Scientist: How does a small helical protein grip a surface that mixes aromatic rings, histidines and charged side chains? It has to cover the greasy parts without leaving polar groups stranded. The target is a DinB-like domain-containing protein from Cytophagales, and the starting design is a 78-residue minibinder.

Target: MKQLTLVLFLTFAGQLYAQDAPKSEFAKDFSPAWTTSTDIAVQVAEAMPENLYDFKPNDSSMTFREQIVHMAYTAYFLTTYFSQENKPAYDQPDMSTNTKEEVVQYLRDNIVKATEKINALSDDQMNEEVKVFSGKMMKRYMAIYFVQDHLTNHRAKANLYIRINNIKPPEYGFF

Starting binder: MTLEELKEAVKELKEEMEETLKKKSSSEALFFVDDLIGSMDQLVRNFERGEVTAEEADEALDDYRSILQGMKADFENQ

Computed backbone of the complex, before any changes:
């Protein structure tokens, strides 16, 4: 009875984990960096007070809201764009009047979508060459890696907006 | 395709993207377009260096045009 119950529980947990787990060796190795980067992005979005969500350092800069929405959208758009042959249409929503809570949830939702795309790709798919926007070919896993580079760029800018307003932003964290 | 032809195609596409953005009252699409413009400039540099073929440059231009068509359709459905 006790050993049979343990076996069933482990079998069920293993099946649930495998359904959510990355399929490729790249995605397994990438997961700690992606998870840390996206967790910090959410913490940055949460740290800015709602009354400062439309702050920008000057007229030519994005607002804080625009930084978060852009990060969220491009995480979803780029991971989808590089994951499949049938390319997604541009469909970034207008969130200029949404609450802070709605914008942060949009970021969370798009991180989930992006992570699902990354985790669903097989080793063979990750090693296929894809064309990137500069006209060059690269391994799909390198195009996926660049999505995190883009996220890091905007996350760092948004973090600085928080500091400009004399608020201590989230800690960076060394993994 | 020649380098001059690619530069002209990129210039025309940038102008069309900028005109498309003028019809939008918010700046959400501006920053996505700025990222694409950076990619177009890099395409021209890669072609000039011989790192991208004429066929690859044509394909990249078609990719940008497809994105622009999607943006136009999205803006018209706002």
């Amino acid at each position: 009875m006790k050993q049979l119950t343990l076996v069933l529980f482990l079998t069920f947990a293993g099946q649930l984990y495998a359904q959510d787990a990355p399929k490729s060796e790249f995605a397994k190795d990438f997961s700690p960096a992606w998870t840390t980067s996206t967790d910090i992005a959410v913490q940055v979005a949460e740290a800015m007070p709602e009354n400062l969500y439309d702050f920008k350092p000057n007229d030519s800069s994005m607002t804080f809201r625009e930084q978060i929405v852009h990060m969220a959208y491009t995480a979803y758009f780029l991971t989808t764009y590089f994951s499949q042959e049938n390319k997604p249409a541009y469909d970034q929503p207008d969130m200029s009047t949404n609450t802070k809570e709605e914008v942060v949830q949009y970021l969370r939702d798009n991180i989930v979508k992006a992570t699902e795309k990354i985790n669903a790709l097989s080793d063979d798919q990750m090693n296929e060459e894809v064309k990137v926007f500069s006209g060059k070919m690269m391994k799909r896993y390198m195009a996926i890696y660049f999505v995190q580079d883009h996220l890091t760029n905007h996350r760092a800018k948004a973090n600085l907006y928080i500091r400009i307003n004399n608020i201590k932003p989230p800690e960076y964290g060394f993994f | 395709m020649t380098l001059e032809e690619l530069k002209e195609a990129v210039k025309e596409l940038k102008e069309e993207m900028e005109e498309t953005l003028k019809k939008k009252s918010s700046s959400e699409a501006l920053f996505f377009v700025d990222d694409l413009i950076g990619s177009m400039d890099q395409l021209v540099r890669n072609f000039e260096r011989g790192e991208v073929t004429a066929e690859e440059a044509d394909e990249a231009l078609d990719d940008y045009r497809s994105i622009l068509q999607g943006m136009k359709a999205d803006f018209e459905n706002q």

Colleague: The site spans helices carrying the target's E66, H70, Y73, F77 and H150, a loop around Y90, and a stretch from K131 to M137. The binder meets it with its second and third helices and neighbouring loops. All structures and effects on binding here are computed estimates, not measurements.

Scientist: The starting binder is our working design until a mutant beats it. What do F31R and E59D together do to complex formation?

Colleague: Complex formation is predicted to be strongly disfavoured. In helix 2, the binder's F31 lies against the target's M62 and E66. Arginine keeps M62, reaches H70 and forms a salt bridge with E66, but the binder's acidic E28 also ends up near E66. In helix 3, the shorter D59 trades a salt bridge to the target's K131 for a backbone hydrogen bond. Either the lost bridge or the crowded acids could be costly, and the two mutations can't be separated. Neither is kept.

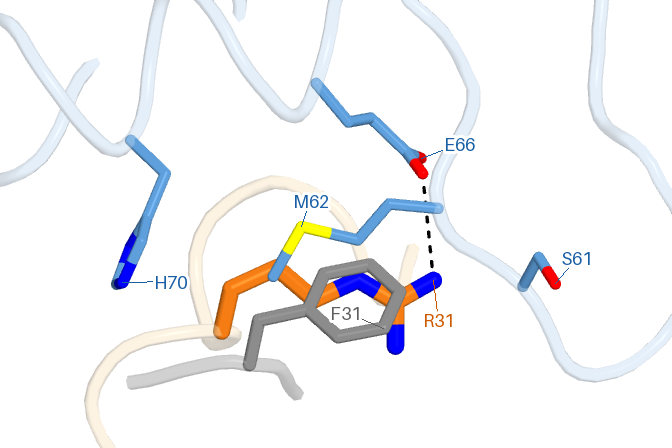
F31R beside the target's M62, E66 and H70, with the old side chain in gray, the new one in orange and target residues in blue. Throughout, dashed lines are the polar contacts of just the one model drawn; the description keeps to bonds found in a majority of the models.

Scientist: Should I prioritize the mutant with F32Y and Q42H?

Colleague: No, predicted binding falls sharply. Both sit in helix 2, where F32 nestles among the target's Y73, T74, F77 and Y90, and Q42 rests against its S134. The mutant can't be placed reliably, so there are no new contacts to read. An added hydroxyl might be hard to accommodate among those rings, but the histidine could also be responsible.

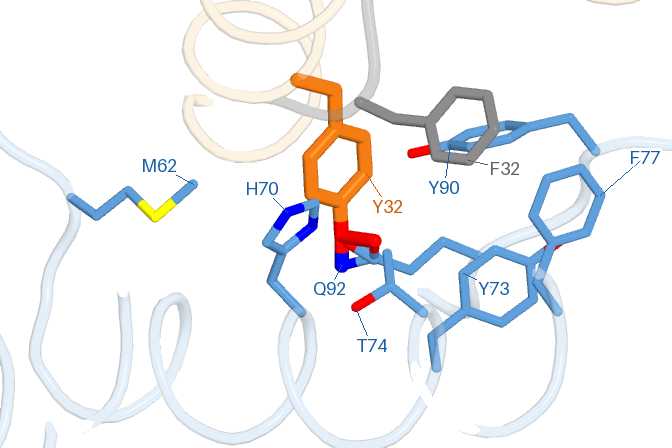
F32Y with the target's Y73, T74, F77 and Y90.

Scientist: I need a binder at least as good as the working design. Does S39V clear that bar?

Colleague: No, it is predicted to fall far short. The binder's S39, in helix 2, touches the target's F133. Valine might seem a natural partner for that ring, yet the model finds no convincing way to dock the mutant. Perhaps the space is too tight for a branched side chain, which also suits a helix rather poorly.

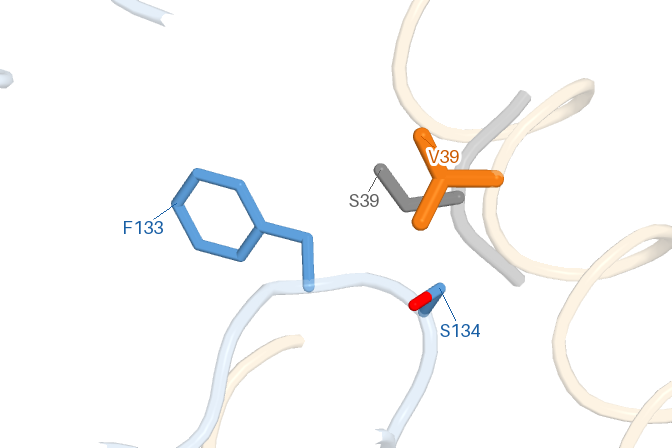
S39V with the target's F133 and S134.

Scientist: Does the mutant with F32Y and L43V hold on to the target more tightly?

Colleague: Seemingly not; its predicted grip loosens greatly. The binder's L43 lies against the target's S134 from helix 2, and valine has less reach, while F32Y again adds a hydroxyl at the aromatic patch. The resulting arrangement is too uncertain to interpret. F32Y is now common to two large losses, which makes it suspect, though neither mutant isolates it.

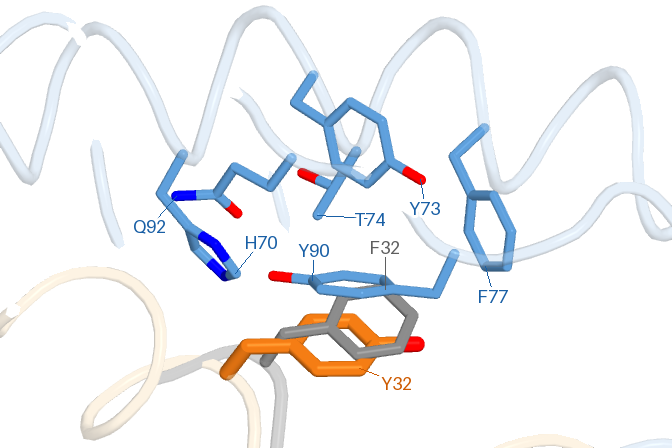
F32Y amid the target's H70, Y73, F77 and Y90.

Scientist: Would you keep E51I or drop it?

Colleague: Drop it; computed binding suffers badly. E51, in the loop between the binder's second and third helices, lies along the target's K136 and forms a salt bridge with it. Isoleucine could cover the lysine's carbon chain but cannot answer its charge. No dependable complex emerges, and I infer that the charge pairing matters.

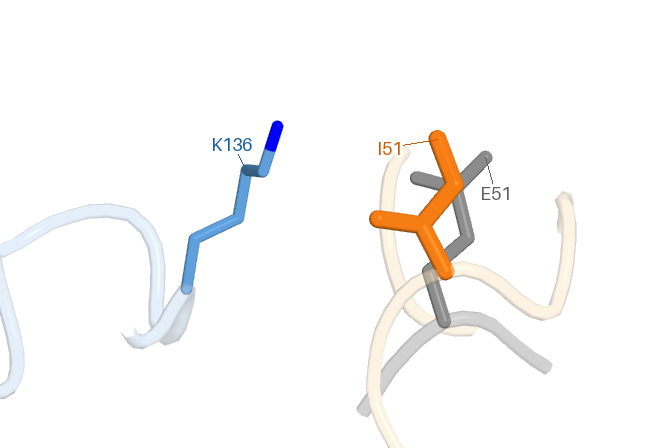
E51I with the target's K136.

Scientist: What is the impact of G70S on binding strength?

Colleague: Predicted binding strength increases. The binder's G70, in helix 3, only grazes the target's Y90. Serine reaches A89 and hydrogen-bonds to the backbone of Y90, although the binder's E28 slips away from the target's D94. A small polar side chain seems well suited to exposed loop backbone, and replacing glycine may also steady the helix. This becomes the working design.

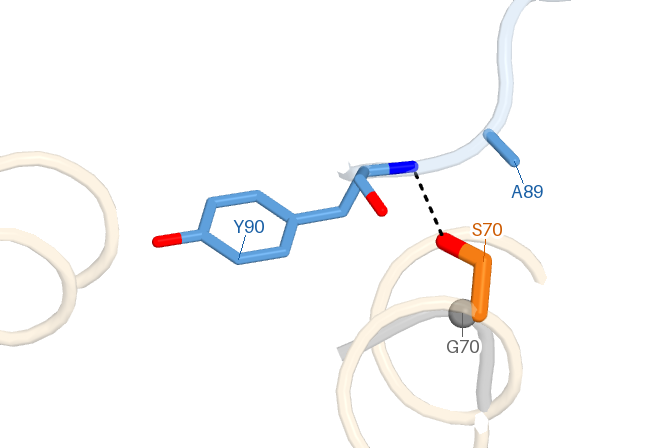
G70S with the target's A89 and Y90.

Scientist: What outcome do you predict for A29R with Y64Q?

Colleague: Complex formation is expected to be heavily disfavoured. In helix 3, the binder's Y64 leans on the target's F133 and hydrogen-bonds to its backbone; glutamine loses the bond and hardly reaches the ring. In the loop before helix 2, A29 skims the target's Y90, and arginine adds only glancing contact with Q92 and D94. The binder's D74 also leaves Y90. Losing the tyrosine is a plausible cause, but the arginine may contribute.

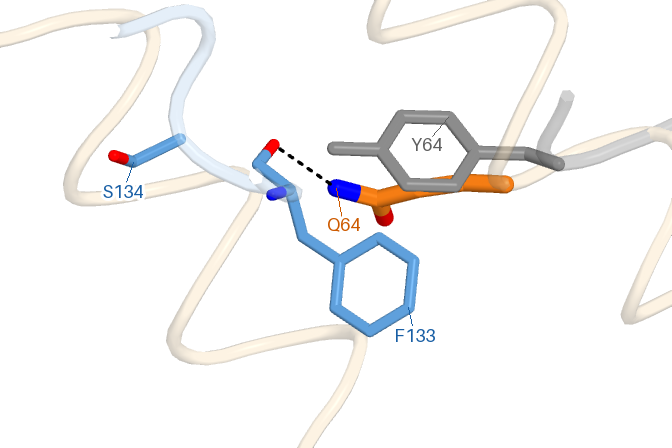
Y64Q with the target's F133 and S134.

Scientist: Does F31L with D35K deserve priority?

Colleague: No, binding drops steeply in the prediction. The binder's D35, in helix 2, hydrogen-bonds to the target's H70 and H150. Lysine is longer, oppositely charged and unable to accept hydrogen bonds at its tip, so it looks a poor substitute. Leucine meanwhile replaces the ring beside M62 and E66. With no trustworthy placement for the mutant, I suspect D35K on chemical grounds only.

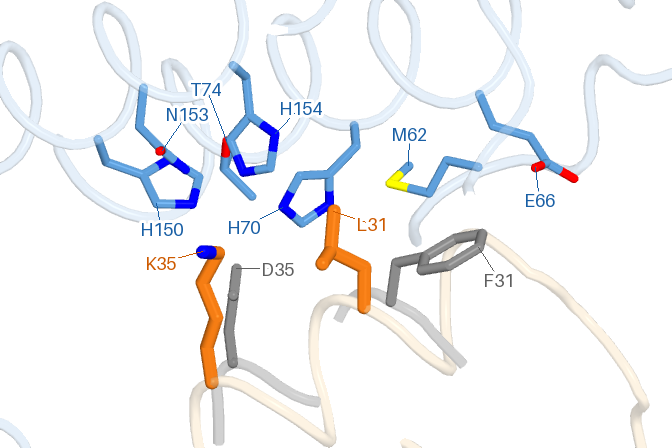
D35K and F31L with the target's M62, E66, H70 and H150.

Scientist: Is F31G at least as good as the working design?

Colleague: Yes, and it is predicted to surpass it. Glycine gives up the ring's contacts with the target's M62 and E66, and just brushes M62 and H70. However, the binder's L30 now settles against M62, and its E28 gains a backbone hydrogen bond to the target's Q92 and returns to D94. Removing bulk may let this end of the helix seat better, which would also fit the poor results with arginine and leucine, though those came with other mutations. The working design now carries G70S and F31G.

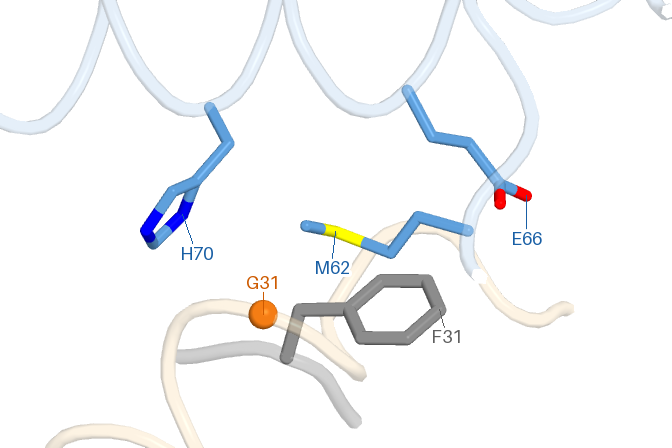
F31G with the target's M62, E66 and H70.

Scientist: Do V52I and D63M together tighten the hold?

Colleague: Seemingly not; the modelled grip loosens. At binder loop position 52, isoleucine touches the target's G135 and K136 just as valine does. In helix 3, D63M gives up a salt bridge with the target's K131 for contact with Y81 and F133. The extra hydrophobic contact may not repay the lost charge pair, although this mutant alone can't assign the blame.

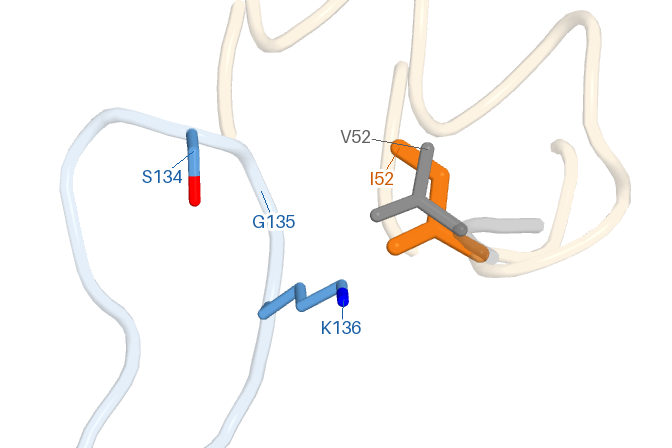
V52I with the target's S134, G135 and K136.

Scientist: Keep or drop Q42E?

Colleague: Either way; predicted binding hardly shifts. The binder's glutamate rests on the target's S134 as the glutamine does. The two are nearly the same shape, and the new charge gains no partner. The working design retains Q42.

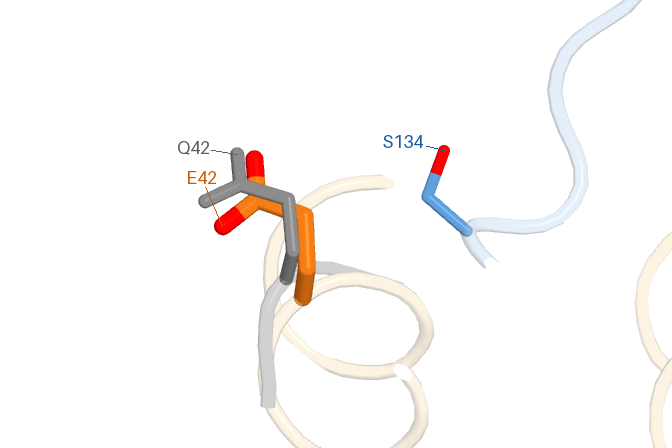
Q42E with the target's S134.

Scientist: How do E56L and D74H affect binding strength?

Colleague: It increases, according to the model. Both are in helix 3. The binder's E56 makes only faint contact with the target's G135 and M137, whereas leucine fits against K131 and M137, whose long side chains offer nonpolar surface. H74 keeps the aspartate's contact with the target's Y90, adds D91 and hydrogen-bonds to the backbone of Q92. The binder's L36 loses touch with F133. Either mutation could supply the gain, and both join the working design.

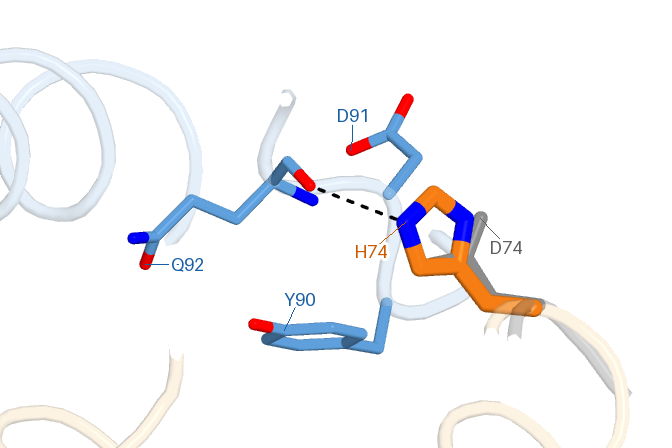
D74H with the target's Y90, D91 and Q92.

Scientist: What would E28D do to complex formation?

Colleague: It is predicted to leave it essentially unaffected. In the loop before helix 2, the binder's aspartate preserves the backbone hydrogen bond to the target's Q92 and the contact with D94. Shortening the side chain still leaves one acid close to another, so little changes chemically. E28 stays.

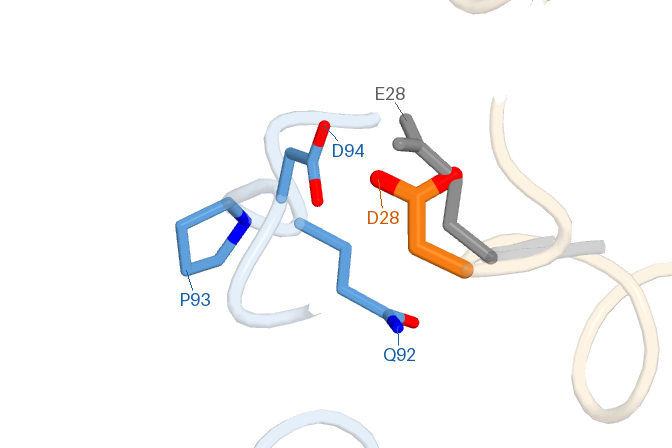
E28D with the target's Q92, P93 and D94.

Scientist: Should Y64I be high on my list to make?

Colleague: No, expected binding falls a long way. Isoleucine lacks both the ring and the hydroxyl with which the binder's Y64 engages the target's F133. The binder adopts a different pose, with I64 against the target's L160. Together with the glutamine mutant, this suggests that tyrosine helps fix the binder's position, and that hydrophobicity alone is no substitute.

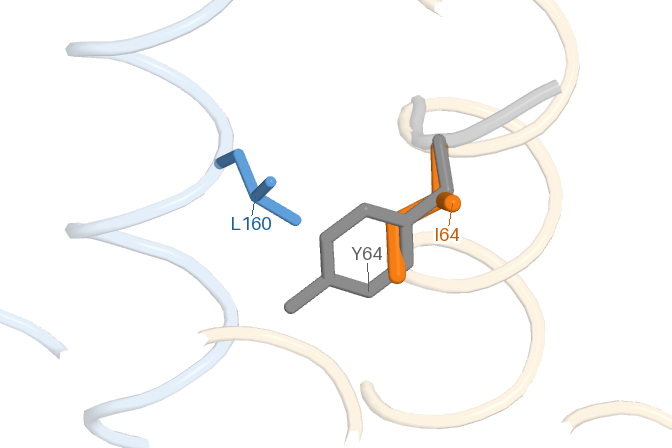
Y64I and the target's L160, with the old binder laid onto the new pose.

Scientist: Does E28Y with V52I meet the standard of the working design?

Colleague: Yes, it roughly matches it in the prediction. The binder's Y28 keeps the backbone bond to the target's Q92, spreads over Q92, P93 and D94, and removes the like-charge pairing. I52 again mimics valine at G135 and K136. That apparent tolerance points toward D63M in the earlier loss, unless the two mutations here cancel. Neither is adopted.

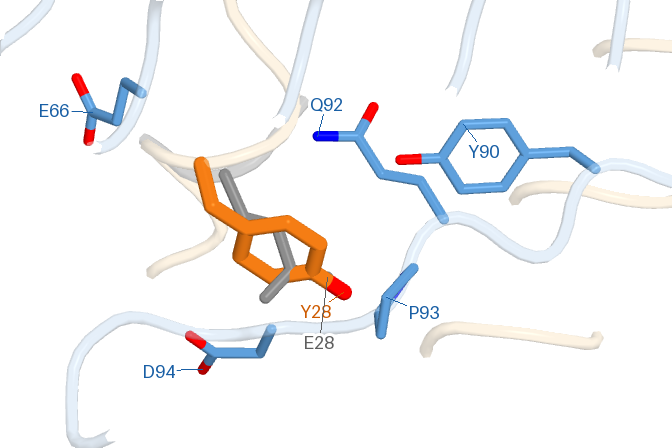
E28Y with the target's Q92, P93 and D94.

Scientist: And does E28Y alone hold on more tightly?

Colleague: Seemingly not; the predicted grip stays similar. Tyrosine makes the same contacts with the target's Q92, P93 and D94. Elsewhere, the binder's L36 regains F133, while S27 loses its hydrogen bond to E66 and L30 leaves M62, so gains and losses may balance. It also suggests that V52I is close to neutral. The working design is unchanged.

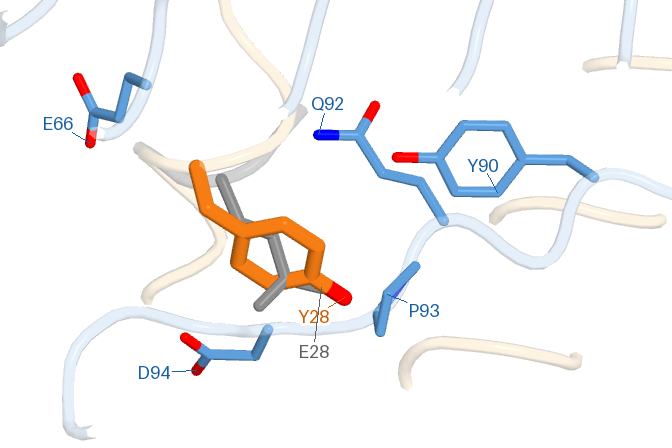
E28Y with the target's E66, Y90, Q92, P93 and D94.

Scientist: Which design comes out best overall?

Colleague: The one carrying F31G, E56L, S70 in place of G70, and D74H. It is predicted to bind far better than the starting binder, with a confidently modelled interface.

Final binder: MTLEELKEAVKELKEEMEETLKKKSSSEALGFVDDLIGSMDQLVRNFERGEVTAELADEALDDYRSILQSMKAHFENQ

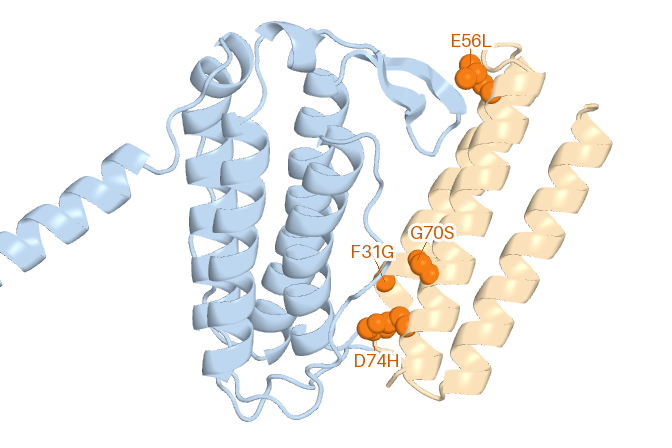
The whole final complex, with the target in pale blue, the binder in pale orange and the side chains that differ from the start as orange spheres.

Scientist: So what does this target want from a binder?

Colleague: The predictions favour tyrosine at binder position 64 and a small serine at 39 against the target's F133, and an acid at 51 facing K136. They also support keeping F32 in the aromatic patch, D35 at the histidines, and acids at 59 and 63 beside K131, though those were changed only in pairs.

They favour glycine at 31, serine at 70 to bond with the backbone of the Y90 loop, and, jointly, leucine at 56 against M137 and histidine at 74 reaching Q92. Positions 28 and 52 tolerate the replacements tried, and 42 accepts glutamate. They argue against bulk at 31, branching at 39, losing the tyrosine at 64, and trading the acids that meet the target's lysines for hydrophobic side chains.